# Reading an antibody interface with cytochrome c

The target is cytochrome c from an Acidobacteriota bacterium: MRLHYKRLLAASLSIIAFSLTACDSSSSASRHPLTIEEQHGREVFQASCAICHNAYKEEPLQGPPLVGMFRKQALPSGMPATDPHVRETIMTGRRNMPPFNAVLDEKQLNDLMAFLHTL

The starting antibody Fv, with heavy (HC) and light (LC) chains each numbered sequentially: VH: EVQLQQSGAELVRPGSSVKISCKGSGYNFTLGSMNWVKQRPGQGLEWIGQIFPYWGITNYNGKFKGKATLTADKSSSTAYMQLSSLTSEDSAVYFCASFFLTYDTDEPFWGQGTSVTVSS VL: DIVLTQSPASLTVSLGQRATISCRASESLYYQGFSALHWYQQKPGQPPKLLIYRASRLQSGIPARFSGSGSRTDFTLTINPVEADDVATYYCQQDLYAPLTFGGGTKLEIK

The two are predicted to dock like this:
Amino acid sequence: MRLHYKRLLAASLSIIAFSLTACDSSSSASRHPLTIEEQHGREVFQASCAICHNAYKEEPLQGPPLVGMFRKQALPSGMPATDPHVRETIMTGRRNMPPFNAVLDEKQLNDLMAFLHTL
Amino acid sequence: EVQLQQSGAELVRPGSSVKISCKGSGYNFTLGSMNWVKQRPGQGLEWIGQIFPYWGITNYNGKFKGKATLTADKSSSTAYMQLSSLTSEDSAVYFCASFFLTYDTDEPFWGQGTSVTVSS
Amino acid sequence: DIVLTQSPASLTVSLGQRATISCRASESLYYQGFSALHWYQQKPGQPPKLLIYRASRLQSGIPARFSGSGSRTDFTLTINPVEADDVATYYCQQDLYAPLTFGGGTKLEIK
Repeated sequence: MRLHYKRLLAASLSIIAFSLTACDSSSSASRHPLTIEEQHGREVFQASCAICHNAYKEEPLQGPPLVGMFRKQALPSGMPATDPHVRETIMTGRRNMPPFNAVLDEKQLNDLMAFLHTL
Repeated sequence: EVQLQQSGAELVRPGSSVKISCKGSGYNFTLGSMNWVKQRPGQGLEWIGQIFPYWGITNYNGKFKGKATLTADKSSSTAYMQLSSLTSEDSAVYFCASFFLTYDTDEPFWGQGTSVTVSS
Repeated sequence: DIVLTQSPASLTVSLGQRATISCRASESLYYQGFSALHWYQQKPGQPPKLLIYRASRLQSGIPARFSGSGSRTDFTLTINPVEADDVATYYCQQDLYAPLTFGGGTKLEIK
């Protein structure tokens, strides 16, 4: 899986810089409205994760796409697609994915997990 | 062309600190990771830690917590490692290495190494 | 921490013969359809040079006599045929989990 570092750099300085142009379909992925928790999780995702992960497209960026991640038996790593494993991955990092344990507080992580379950 | 250019050799006294640099060019420094590796004479490779400049996240080998401090300046595409409270055990060559992933390759790039000699 | 155990620690072979170096990880290195295990060659006074990435993929510019195999925890670097330029120390390295770790190294010599 190949990652495109250069596209991601251009967006790092702007919250609203859609020059990353991972098609921003995160707001329309479900036929049900997002809960407040899930909306906050989407905001966390956009701020910290979207530069490397497509939520709604199968195209990889620096990281794998996350489309339907919890509907699969396994994560791209081969580990079970369960909340403990996903939380551990986010907290401790893998390869070029940084550990987020010092950046995300518990509420942000919980809300992010809620959003990831909508994918 | 990707290049990692490290600062020059250091001769320092025990108990002092040293700060060495690694300037990256030809790739996306901000979205990469910059790693630091220690190699004592005639010995193997030992990972010190990494910094992810976009987030400013650092991740250290526990053996080097309190010894090494990693920083980065995104505007100059330069990573730094400071080693504190130097002893003879810190005499080594120190490499920076960047994991730079492109769609076609997954190739890390290595600096030339910086020799640090701790001598009284 | 993931421990990478290389064997043998040193290896002496004749020119034209096959050299085989193994690396065993204390945990699976499987990630996104590949194993995050890499092989480096290092000559004195030089930084490590990537030979094989993701267990089995030959790095651009590396002769085809270098190959990698294995998956998850058990990995092998094969040099066949061995040439004089291959005198070096070889390291396996994983970048899946921090702390990133290297094997202890295998010194290859020619008889």

Every structure and binding outcome here is a computer prediction, with nothing measured.

## Step 1

Which way does HC L101D with LC Y30F shift affinity? Downward, in the prediction, so the starting design remains the incumbent.

HC Leu101 has no stable target contact, and LC Tyr30 only grazes target Ser77 and Gly78. The variant cannot be placed confidently, and these sparse contacts do not explain why.

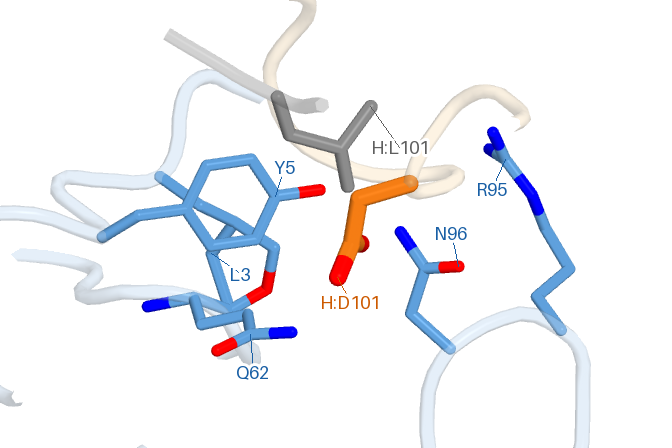
HC L101D overlaid near target Gln62, Arg95 and Asn96, with the old side chain gray, the new orange and target residues blue. Dashes in these pictures mark polar contacts in a single prediction; a bond that most other predictions lack is treated as absent in the text.

## Step 2

Does LC R54Y/L96G raise, lower or preserve binding? It lowers predicted binding sharply, leaving no reliable pose.

Replacing LC Arg54 removes a like charge near target Arg95, which sounds helpful. But LC Leu96 packs against that arginine and shares a backbone hydrogen bond with it. Glycine offers no side chain and may loosen the loop.

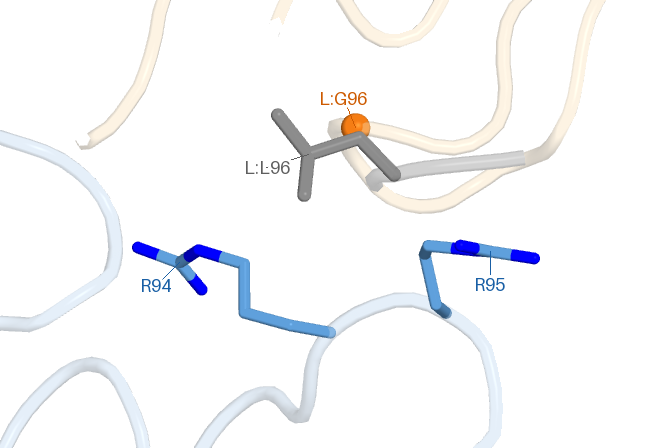
LC L96G overlaid beside target Arg94 and Arg95.

## Step 3

Does HC L31M/D104V make the antibody stick better? No, predicted binding is much worse, with no dependable pose.

HC Leu31 rests on target Ile51, while HC Asp104 has no consistent partner. Flexible methionine may fit less well than branched leucine, though valine could also be responsible.

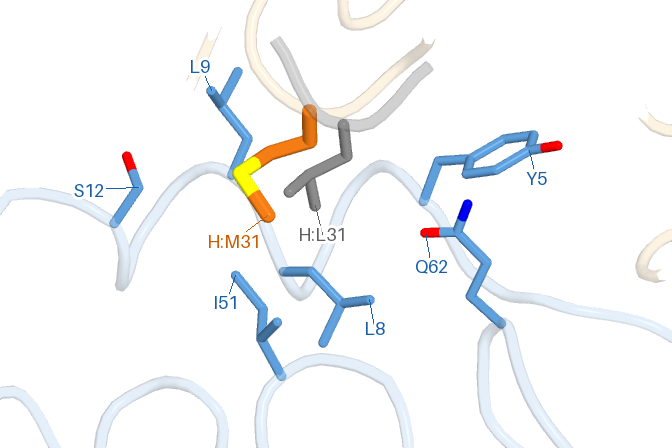
HC L31M overlaid near target Ile51 and Gln62.

## Step 4

Where does HC T102N with LC Y30F move affinity? Upward, by prediction, and this becomes the incumbent.

Neither new residue holds a steady contact. Nearby, LC Gln32 gains packing on target Ser77, while LC Leu96 loses its packing on target Arg95, so the benefit may be indirect. Since Y30F is tolerated here, HC L101D looks the likelier liability in step 1.

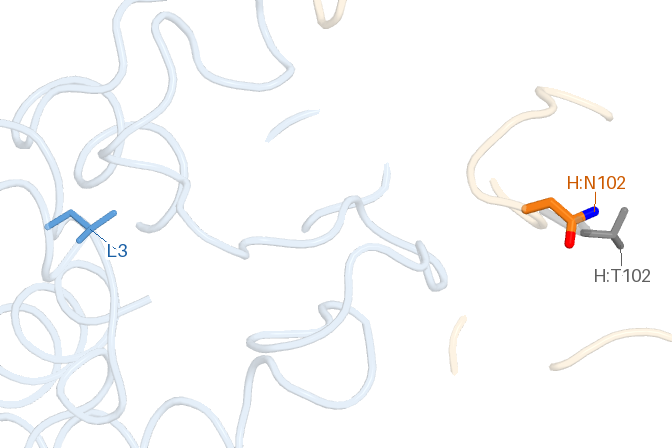
HC T102N with target Leu3.

## Step 5

What does HC L31G/Y54P do to binding? It lowers it greatly in the model, which finds no convincing pose.

Both original residues, in the first and second HC loops, lie against target Ile51, and HC Leu31 also reaches target Gln62. Glycine and proline probably uncover this hydrophobic patch, and both can disturb loop shape.

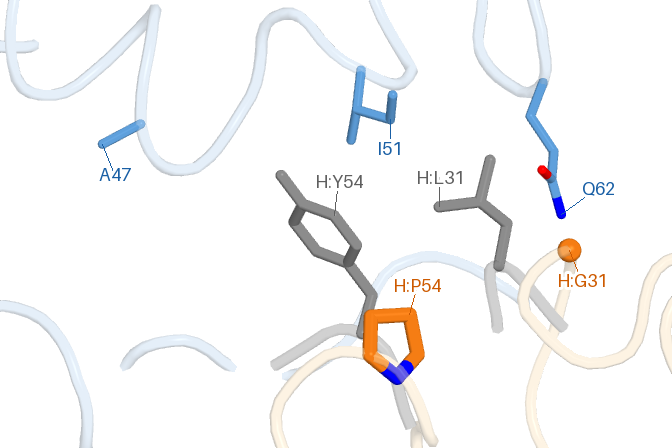
HC L31G/Y54P overlaid near target Ala47, Ile51 and Gln62.

## Step 6

Is HC F52W with LC Q32M an improvement? No, binding is predicted to be far weaker.

HC Phe52 packs on target Asn96 and Pro98. Tryptophan keeps both, adds target Met97 and Pro99, and hydrogen bonds to the Asn96 backbone. LC Met32 stays on target Pro76, gaining a backbone hydrogen bond, but leaves Ser77. The contacts do not explain the drop: touching more need not mean fitting better.

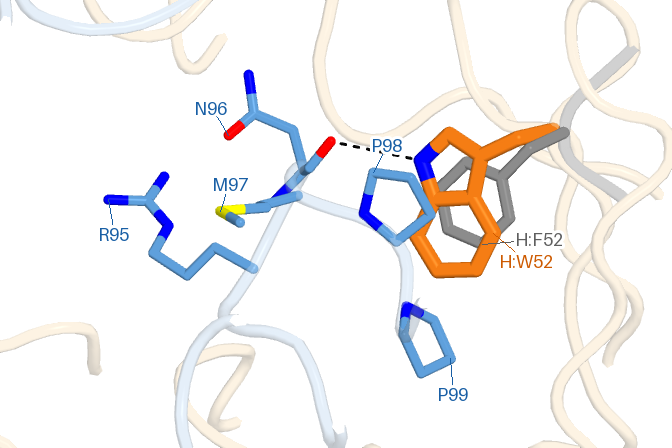
HC F52W beside target Arg95 through Pro99.

## Step 7

In which direction does HC F52I with LC F34Y push affinity? Steeply downward, the model predicts, and the pose becomes uncertain.

Isoleucine removes the flat ring lying on target Asn96 and Pro98. Tyrosine adds a hydroxyl where LC Phe34 meets target Arg95. Either could spoil a close fit.

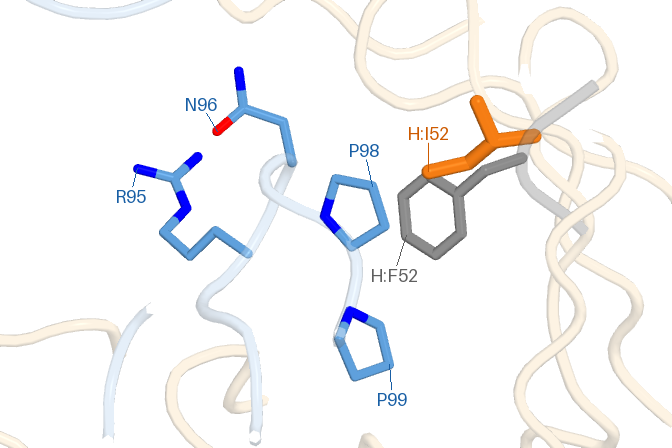
HC F52I overlaid near target Asn96, Pro98 and Pro99.

## Step 8

Does LC S35N/L100F strengthen, weaken or preserve binding? It strengthens predicted binding, and both substitutions are carried forward.

LC position 35 has no lasting contact before or after. In the third LC loop, Phe100 packs on target Arg95, which leucine did not steadily reach. Aromatic rings suit arginine's flat, charged end, making this a plausible explanation, although the pair is not separated.

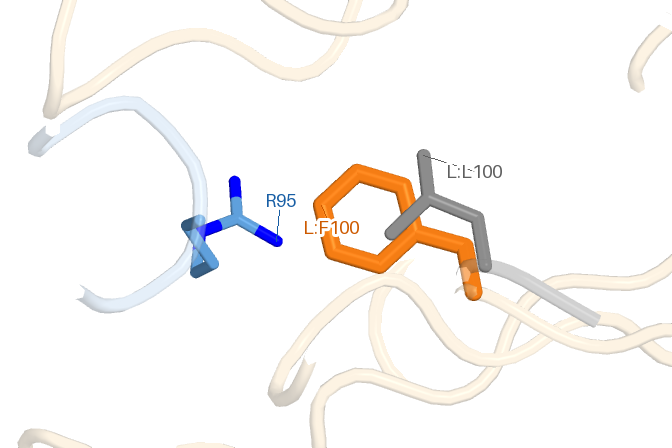
LC L100F beside target Arg95.

## Step 9

Does HC F52L with LC D95S give a tighter grip? No, a far weaker one is predicted, without a trustworthy pose.

Serine cannot reproduce the salt bridge between LC Asp95 and target Arg95. Leucine removes the ring covering target Asn96, Met97 and Pro98. Every replacement of HC Phe52 has fared badly, though always alongside another substitution.

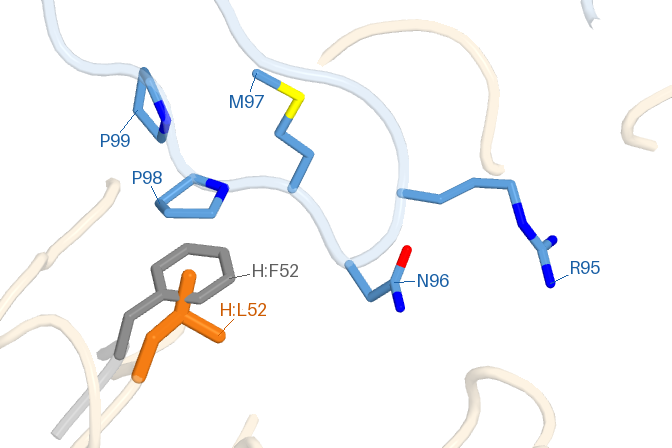
HC F52L overlaid beside target Arg95 through Pro99.

## Step 10

Which way does affinity go with HC W55A/L101T? Far downward, according to the prediction.

HC Trp55 hydrogen bonds to the backbone of target Ser48 and packs on target Ile51, Cys52, Pro98 and Phe100. Alanine keeps none of this. HC Thr101 brushes target Gln62 just as leucine does, so the missing tryptophan is the likelier cause.

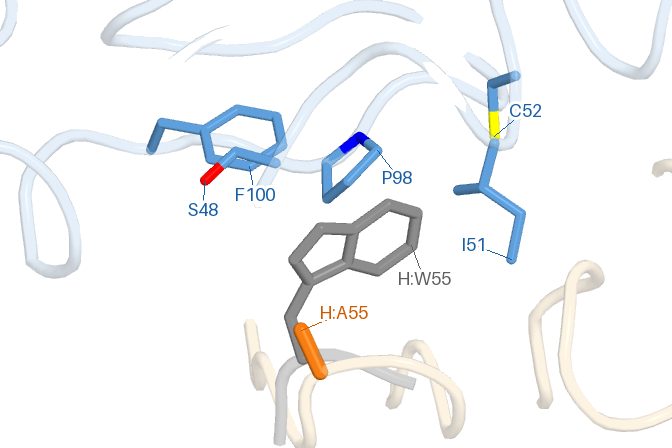
HC W55A with target Ser48, Ile51, Cys52, Pro98 and Phe100.

## Step 11

Is binding raised, lowered or preserved by HC T30L/F100L? It is lowered in the model.

HC position 30 makes no regular contact either way. HC Leu100 retains phenylalanine's packing on target Arg95 and Asn96 and adds a backbone hydrogen bond to the latter. However, HC Trp55 loses target Cys52, suggesting a small shift elsewhere that may offset the gain.

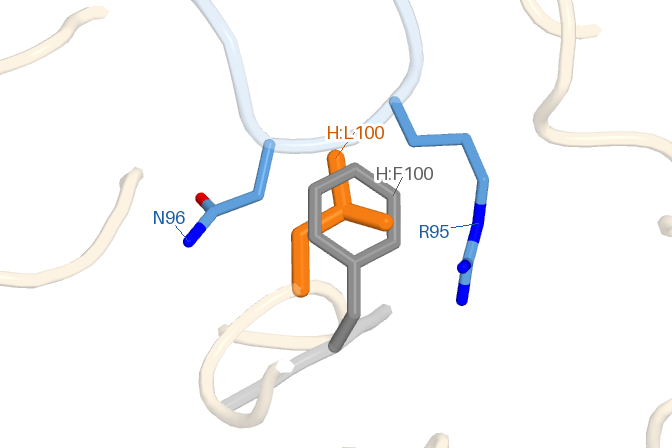
HC F100L beside target Arg95 and Asn96.

## Step 12

Does HC F100P/D104I help the antibody hold on? No, predicted binding worsens.

HC Pro100 still packs on target Arg95 and Asn96, HC Ile104 reaches target Gln62, and HC Leu101 gains a backbone hydrogen bond to Arg95. But HC Asp106 loses its salt bridge to that arginine, and LC Gln32 leaves target Ser77. The lost charge pair may outweigh the additions.

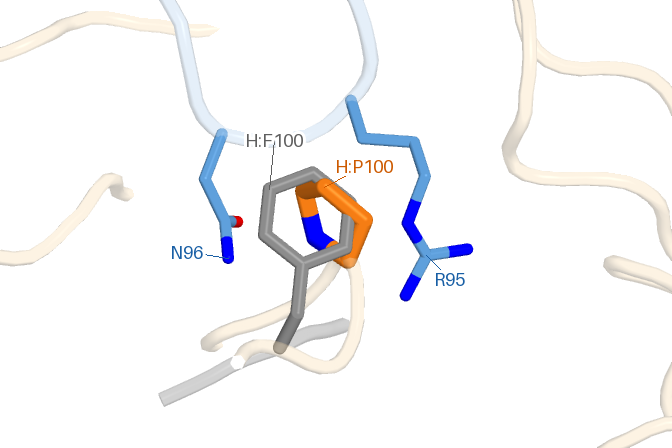
HC F100P beside target Arg95 and Asn96.

## Step 13

How does HC D104R/P108T shift affinity? Upward, the model predicts, giving a new incumbent.

HC Arg104 packs on target Pro60, where aspartate had no steady partner; HC position 108 remains without one. HC Leu31 and Leu101 gain backbone hydrogen bonds to target Gln62, and Leu101 packs on target Arg95. HC Phe100 gives up packing on target Arg95 and Asn96, as does HC Tyr103 on Gln62. Arginine's reach, the removal of a rigid proline, or both may let the third HC loop settle differently.

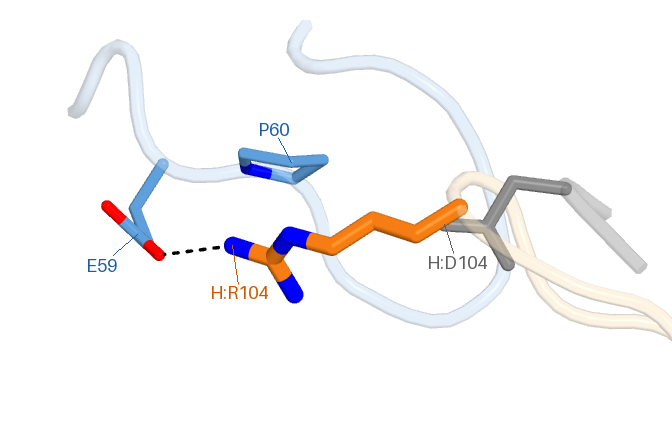
HC D104R near target Glu59 and Pro60.

## Step 14

Does HC F100P/L101I raise, lower or preserve binding? It lowers predicted binding.

HC Leu101 now packs on target Arg95 and Asn96, with backbone hydrogen bonds to target Gln62 and Asn96. Isoleucine only skims those last two, and HC Leu31 loses its bond to Gln62. HC Pro100 gains packing on Arg95, apparently too little to compensate. Both substitutions restrict the backbone, which may disrupt this network.

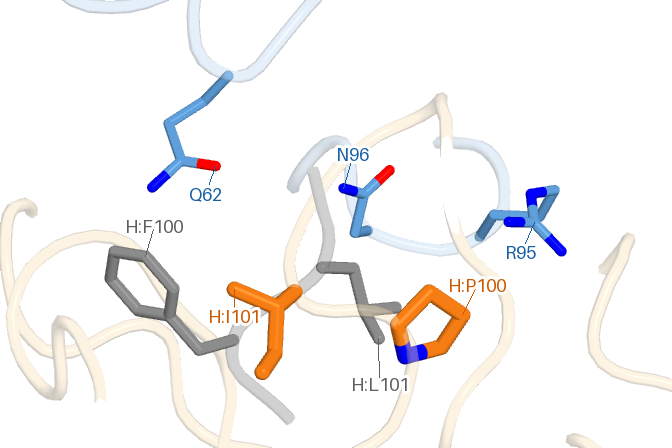
HC F100P/L101I near target Gln62, Arg95 and Asn96.

## Step 15

Does HC F99K/L101I make the antibody stick better? No, modelled binding is worse.

HC Lys99 just reaches target Asn96, where phenylalanine had no steady contact. HC Ile101 packs on Asn96 but lacks leucine's hydrogen bonds, and HC Leu31 again loses its bond to target Gln62. LC Ala36 gains packing on target Arg95 as LC Asp95 loses it. The recurring losses point toward isoleucine, whose branch sits close to the backbone.

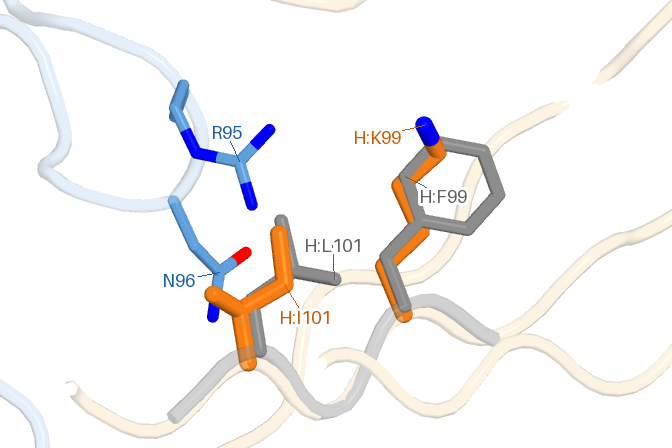
HC F99K/L101I near target Arg95 and Asn96.

## Step 16

Which way does HC N102S with LC Y97K move affinity? Downward, by prediction, so the incumbent stays.

HC position 102 touches the target only lightly either way. LC Tyr97 packs on target Arg94, whereas lysine makes no stable contact, perhaps through charge repulsion. LC Tyr31 and Phe34 also lose packing on target Arg95, and HC Leu101 loses its hydrogen bond to target Asn96.

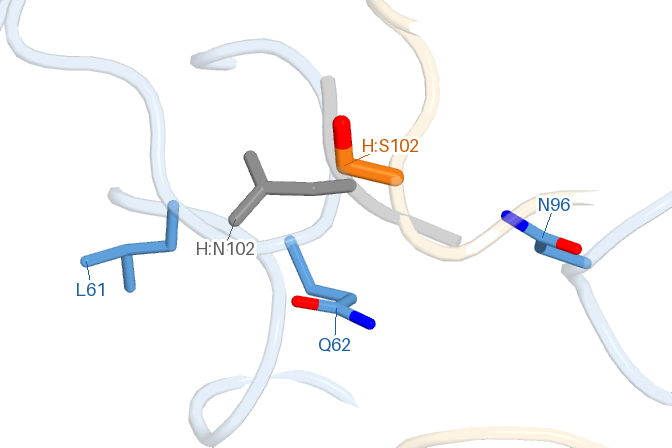
HC N102S near target Leu61, Gln62 and Asn96.

## What this target wants

The best design comes from step 13 and carries HC T102N/D104R/P108T and LC Y30F/S35N/L100F. Its interface is modelled confidently, and its predicted binding is far better than the start's.

Its sequences are: VH: EVQLQQSGAELVRPGSSVKISCKGSGYNFTLGSMNWVKQRPGQGLEWIGQIFPYWGITNYNGKFKGKATLTADKSSSTAYMQLSSLTSEDSAVYFCASFFLNYRTDETFWGQGTSVTVSS VL: DIVLTQSPASLTVSLGQRATISCRASESLFYQGFNALHWYQQKPGQPPKLLIYRASRLQSGIPARFSGSGSRTDFTLTINPVEADDVATYYCQQDLYAPFTFGGGTKLEIK

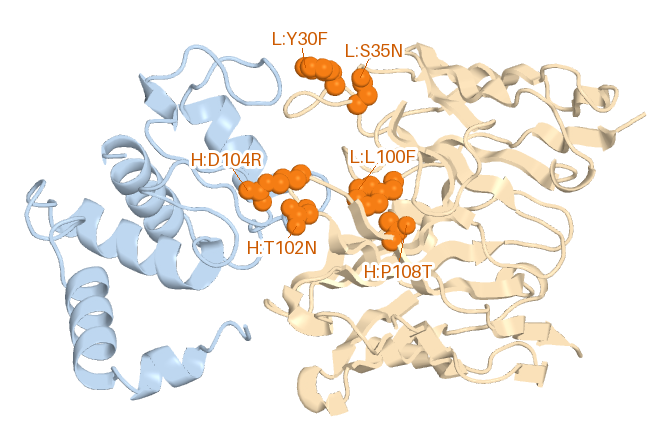
The final complex, with the target pale blue, the binder pale orange and side chains changed from the start as orange spheres.

Because substitutions came in pairs, single-position preferences remain inferences. The predictions favor surrounding target Arg95 with acids, HC Asp106 and LC Asp95, and with packing from LC Tyr31, Phe34, Leu96 and Phe100. Neighboring target Arg94 suits the aromatic LC Tyr97.

They also favor hydrophobic cover over target Ile51 and the stretch from Pro98 to Val103, supplied by HC Leu31, Phe52, Tyr54, Trp55 and Ile57. In the third HC loop, they favor Leu101 hydrogen bonding through its backbone to target Gln62 and Asn96, with the large side chains of Tyr103 and Arg104 against target Pro60.

They disfavor shrinking these anchors, resizing HC Phe52, replacing HC Leu101, putting proline at HC position 100 or lysine beside target Arg94, and giving up either salt bridge. The predicted gains all come from changing residues with little prior target contact while leaving the main anchors in place.